Side-chain replacements in a minibinder against a bacterial YopX domain protein

A tryptophan stood out in the binding site of the target, a bacterial YopX protein domain-containing protein. It projected from a helix into a largely hydrophobic surface formed by helices and strands. Everything said here about structures and binding came from computational predictions, and none of it was measured.

Target sequence: MLKSKKYDNKYWESEKGETIEFGNGQFMRCYDKAGKLQFGKKFKDKNTGEDVYQVKYVLDRKELFSSDEAPSYLRGTINDWEEMLEGERDDD

Starting minibinder, with 65 residues in three helices: QSLYEAIRKLQDFRRELFADYRRARKSGRGEERERDLRIIMRVLRLYRSDDGDKGFLERLRAIRQ

Folding the sequences together gives this model.
Amino acid sequence: MLKSKKYDNKYWESEKGETIEFGNGQFMRCYDKAGKLQFGKKFKDKNTGEDVYQVKYVLDRKELFSSDEAPSYLRGTINDWEEMLEGERDDD
Amino acid sequence: QSLYEAIRKLQDFRRELFADYRRARKSGRGEERERDLRIIMRVLRLYRSDDGDKGFLERLRAIRQ
Repeated sequence: MLKSKKYDNKYWESEKGETIEFGNGQFMRCYDKAGKLQFGKKFKDKNTGEDVYQVKYVLDRKELFSSDEAPSYLRGTINDWEEMLEGERDDD
Repeated sequence: QSLYEAIRKLQDFRRELFADYRRARKSGRGEERERDLRIIMRVLRLYRSDDGDKGFLERLRAIRQ
């Protein structure tokens, strides 16, 4: 029923982003056309009671992949994360 | 410049994610948080992709299935 206001229709029309929320208030939000991947925390504004999504980290696709080494490094980094996760399960 | 900054951001993000995972394991929610971590890792793997007709967002939605 209520459509969001469309004062700057490119910003609102093109991307609201895809938000995935995790435990402890953490979230990930992706804007594919803008090339942004955001990470942060959600908390409740104590003045208004509304949810606030505070962005802490942003990966910019253009900026990241301006380096020829970035794709390989990112892939290797993620593989390291998987190995760390397996180690955490085994130890804890 | 941009690679160095991305490396630092990913390291900071990893530290927070794994700290949250450790807390979740202690509270009996380890499996749920592990599933979330694996979704994040898969998204990051796909994020580098630039395969034309299918956008990153389409593939993200497929992961969420």

Each candidate carried replacements in the binder and was compared with the running best, initially the starting design.

The predicted affinity conferred by R22->Y roughly equaled that of the running best. In helix 1, the arginine had formed a salt bridge with target E88, whereas the tyrosine only grazed target M84. The bridge therefore looked dispensable, but the replacement was not kept.

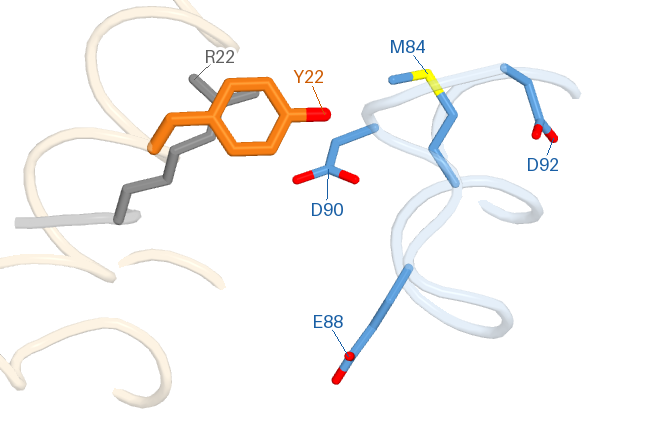
R22->Y beside target M84, E88, D90 and D92, with the old side chain gray, the new one orange and target residues blue. Throughout, dashed lines are the polar contacts of just the one model drawn; the text follows the consensus of the predictions, so the two can differ.

When it came to K9->D with Y47->M, modelled binding stayed about where it was, and neither was kept. In helix 1, position 9 traded a hydrogen bond to the backbone of target V58 for packing against target Y57. In the loop, methionine lacked the tyrosine's hydroxyl for bonding to the target backbone, but still lay against target L37 and R61, which may have sufficed.

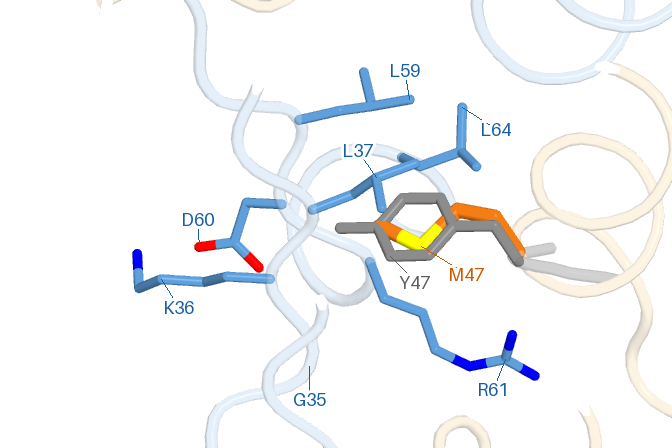
Y47->M among target residues including G35, L37, L59 and R61.

I7->V with Y21->Q seemed to diminish predicted affinity, and the pair was dropped. Both sat in helix 1, where I7 had brushed target Y73 and Y21 had rested on target L85 and E88. The candidate could not be placed reliably. Losing the aromatic cover over a leucine was a plausible cause, though neither replacement was tested alone.

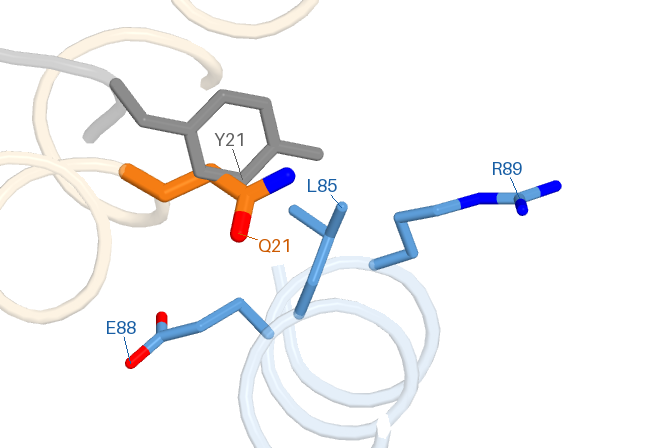
Y21->Q laid onto the earlier pose, near target L85, E88 and R89.

Against the target, L44->E made for a worse predicted binder and was set aside. This helix 2 leucine had nestled against target I78 and W81, the site's tryptophan, and the glutamate variant had no dependable binding geometry. Burying a carboxylate among nonpolar side chains probably cost too much.

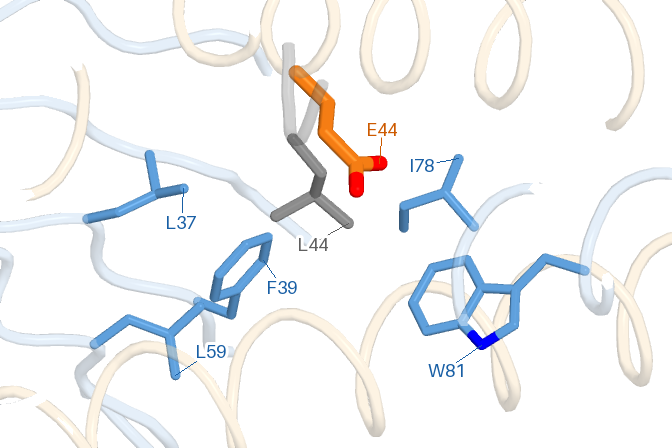
L44->E laid onto the earlier pose, near target L37, F39, L59, I78 and W81.

Mutant F56->Y largely preserved computed binding and was not adopted. In helix 3, phenylalanine had packed against target C30 and D32, while tyrosine only skimmed target D32 and R61. The position apparently tolerated a more polar ring despite the looser contact.

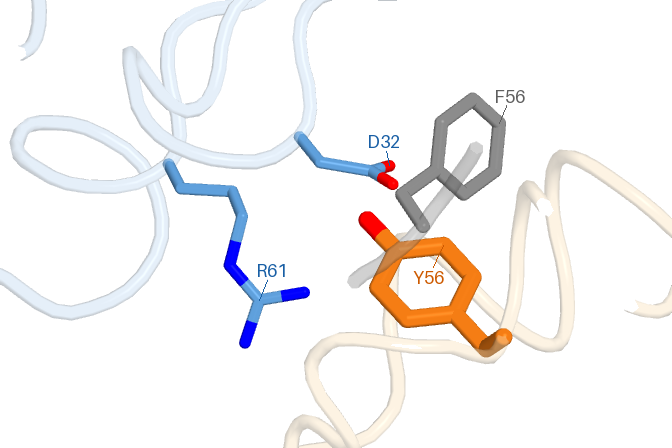
F56->Y near target D32 and R61, with the old binder laid onto the new pose.

Applied to the running best, Q11->E favored predicted binding and was carried forward. Neither side chain at this helix 1 position touched the target consistently, so direct contacts did not explain the gain. A new salt bridge between binder E16 and target K56 suggested an indirect effect.

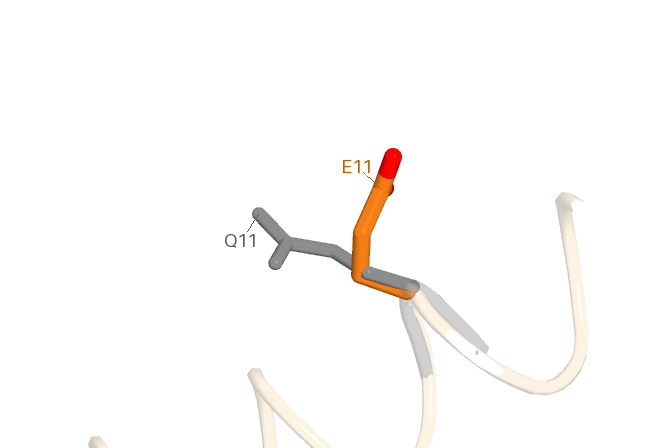
Q11->E, with no target residue close enough to be drawn.

The expected affinity conferred by L57->K trailed that of the running best, so leucine stayed. Both side chains reached from helix 3 to target E18 and D32, but lysine formed no salt bridge with either acid. Elsewhere, binder L10 lost contact with target W81 and binder I39 gained one with target I20. The local contacts left the decline unexplained.

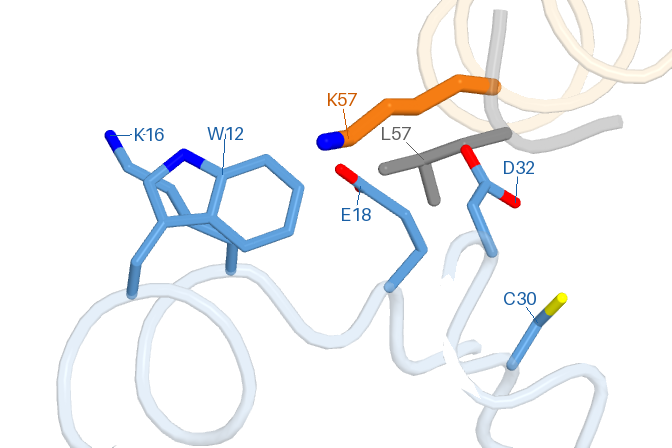
L57->K beside target W12, K16, E18, C30 and D32.

With F56->N, modelled binding got far worse, and the candidate was discarded. The phenylalanine had leaned on target C30 and D32, with a backbone hydrogen bond to the latter, while the asparagine variant yielded no trustworthy complex. Since tyrosine had been tolerated, the position probably needed a large ring, either for the interface or to support the binder's fold.

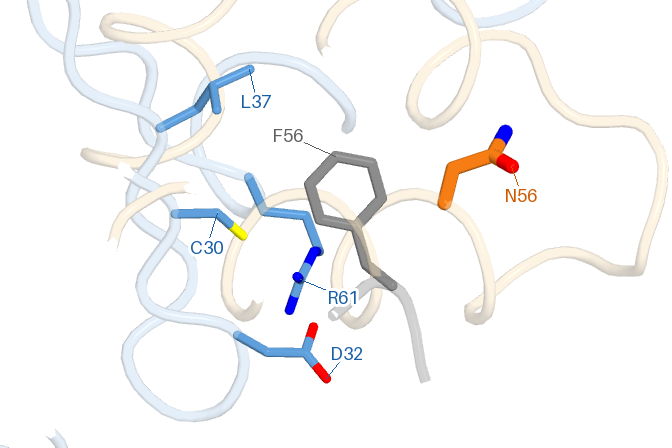
F56->N laid onto the earlier pose, near target C30, D32, L37 and R61.

I40->F seemed to enhance predicted affinity greatly, and it joined E11 in the running best. In helix 2, isoleucine had touched target F22 and M28. Phenylalanine kept target M28 and reached target F39 and W81, so the larger ring apparently filled hydrophobic space between the strands and the helix. Binder E11 also gained a hydrogen bond to target W81, although the bridge from binder E16 to target K56 disappeared.

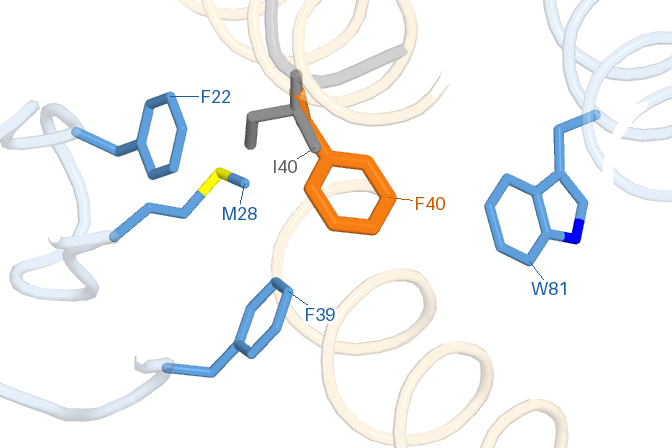
I40->F among target F22, M28, F39 and W81.

Against the target, E11->T with D36->I made for a far worse computed binder, and both were rejected. Binder E11 had hydrogen-bonded to target W81, and binder D36, in helix 2, to the backbone of target G23. No reliable placement emerged for the candidate. Isoleucine's side chain cannot form hydrogen bonds and threonine may have been too short, but their effects could not be separated.

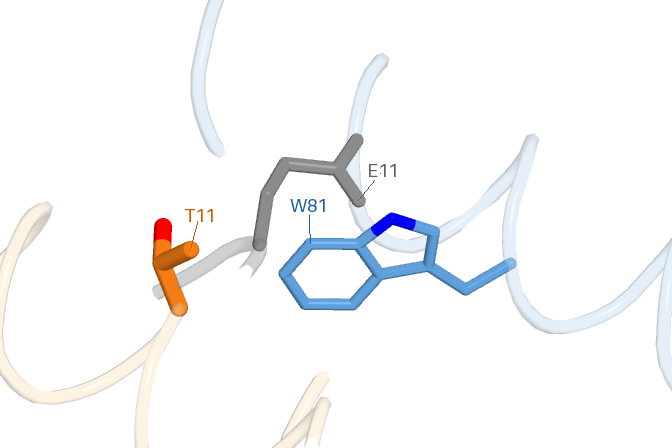
E11->T laid onto the earlier pose, beside target W81.

Mutant S49->D left predicted binding about the same and was not retained. The loop serine had made only glancing contact with target R61, and aspartate found no steady partner. A nearby arginine was evidently no guarantee of a salt bridge.

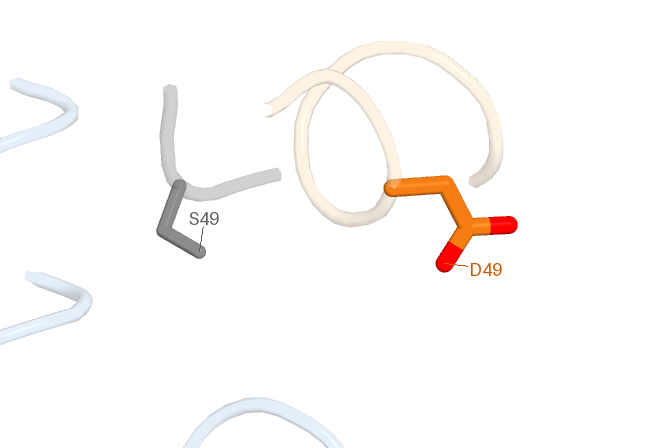
S49->D, with the old binder laid onto the new pose and no target residue near enough to draw.

Applied to the running best, R38->Y was essentially neutral for modelled binding, so arginine stayed. Both helix 2 side chains covered target L85. Tyrosine gave up a salt bridge to target E86 but replaced a like-charge approach to target R89 with a hydrogen bond. These changes may have cancelled out.

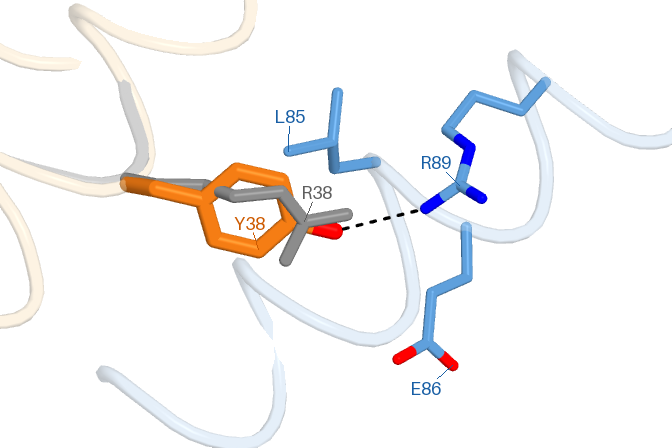
R38->Y beside target L85, E86 and R89.

The computed affinity conferred by I7->M about matched that of the running best, which remained unchanged. Methionine kept isoleucine's contacts with target Y73 and L74 and added target T77. Meanwhile, binder E11 and L44 lost their packing against target W81, perhaps offsetting the longer reach.

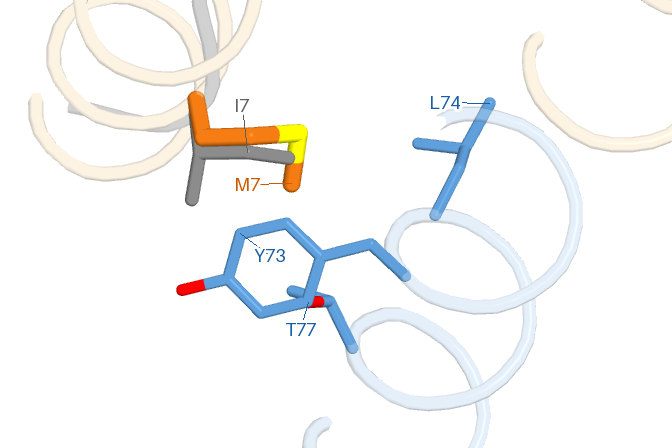
I7->M beside target Y73, L74 and T77.

As for R14->V, predicted binding stayed roughly where it was, and valine was not taken forward. Both side chains met target W81 from helix 1, suggesting that this contact did not need a charge. Binder E11 lost its hydrogen bond to that tryptophan, while binder F18 gained packing against it.

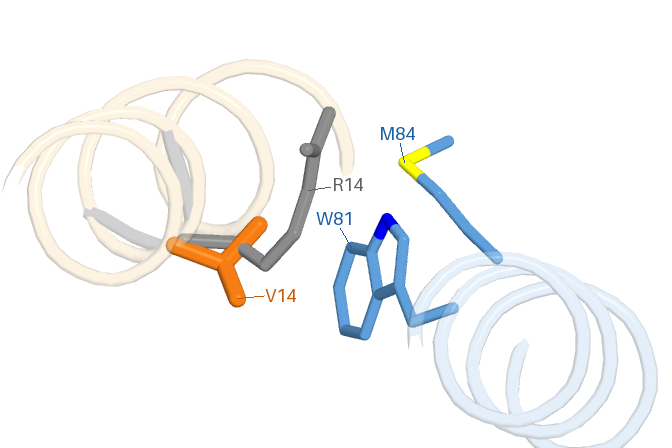
R14->V beside target W81 and M84.

E5->Q with L17->Y seemed to diminish expected affinity sharply, and the helix 1 pair was dropped. Position 5 lost a faint contact with target Y57. At position 17, tyrosine kept leucine's packing against target F22 and added target N24, but the backbone hydrogen bond to target Q26 was lost. Contacts also shifted as far away as binder L3. The bulkier ring may have displaced the helix, though its role was not isolated.

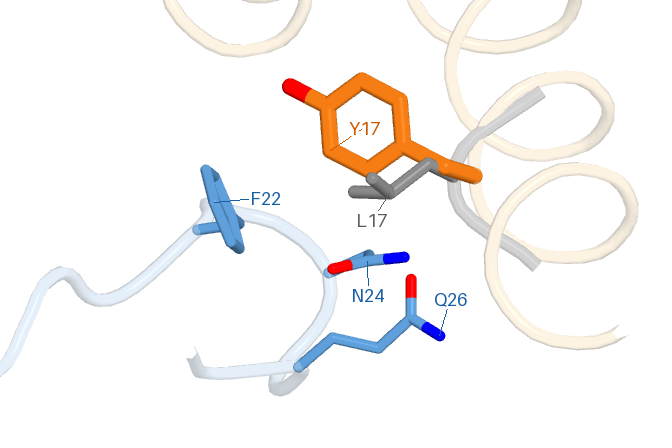
L17->Y beside target F22, N24 and Q26.

Against the target, R33->L with D50->P made for a better predicted binder, and both were kept. In helix 2, leucine gave up arginine's hydrogen bond to the backbone of target G23 and lay against target G23 and N24. In the loop, aspartate had lacked a steady partner, whereas proline packed against target K62 and F65 and made a backbone hydrogen bond to target R61. Added packing and a stiffer loop could have helped, but neither replacement could be credited alone.

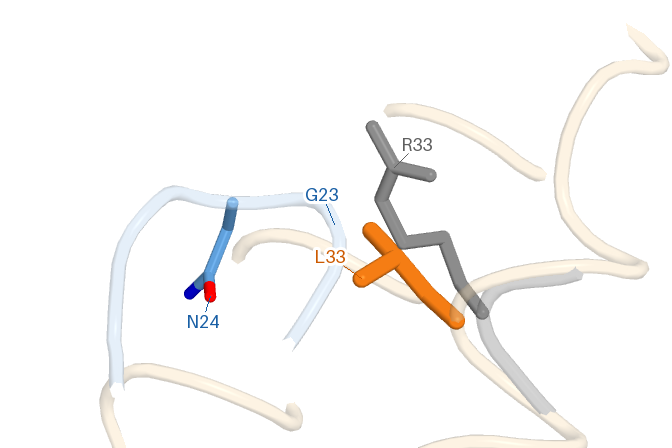
R33->L beside target G23 and N24.

The best design overall combined Q11->E, R33->L, I40->F and D50->P, and was predicted to bind far better than the start.

Final sequence: QSLYEAIRKLEDFRRELFADYRRARKSGRGEELERDLRIFMRVLRLYRSPDGDKGFLERLRAIRQ

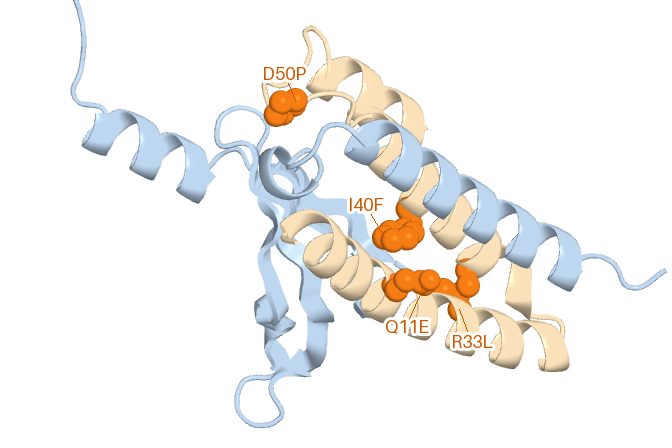
The whole final complex, with the target pale blue, the binder pale orange and side chains that differ from the start as orange spheres.

For this target, the predictions favored a hydrophobic binder face spanning target F22, M28, F39 and W81. Phenylalanine at binder position 40 had the clearest support, with F13 and M41 covering the same region in the final model. They also favored an aromatic ring at binder position 56, leucine over a charged replacement at 44 and 57, and glutamate over glutamine at 11. Paired replacements gave less specific support for the binder's L17, Y21, hydrogen-bonding D36, and L33 together with P50.

Binder positions 14, 22, 38 and 49 each tolerated a change of charge without predicted gain, as did position 9 when changed along with 47. The predictions argued against placing a carboxylate by the hydrophobic center, shrinking the ring at 56 to a small polar group, or adding a charge merely because an opposite one lay nearby on the target.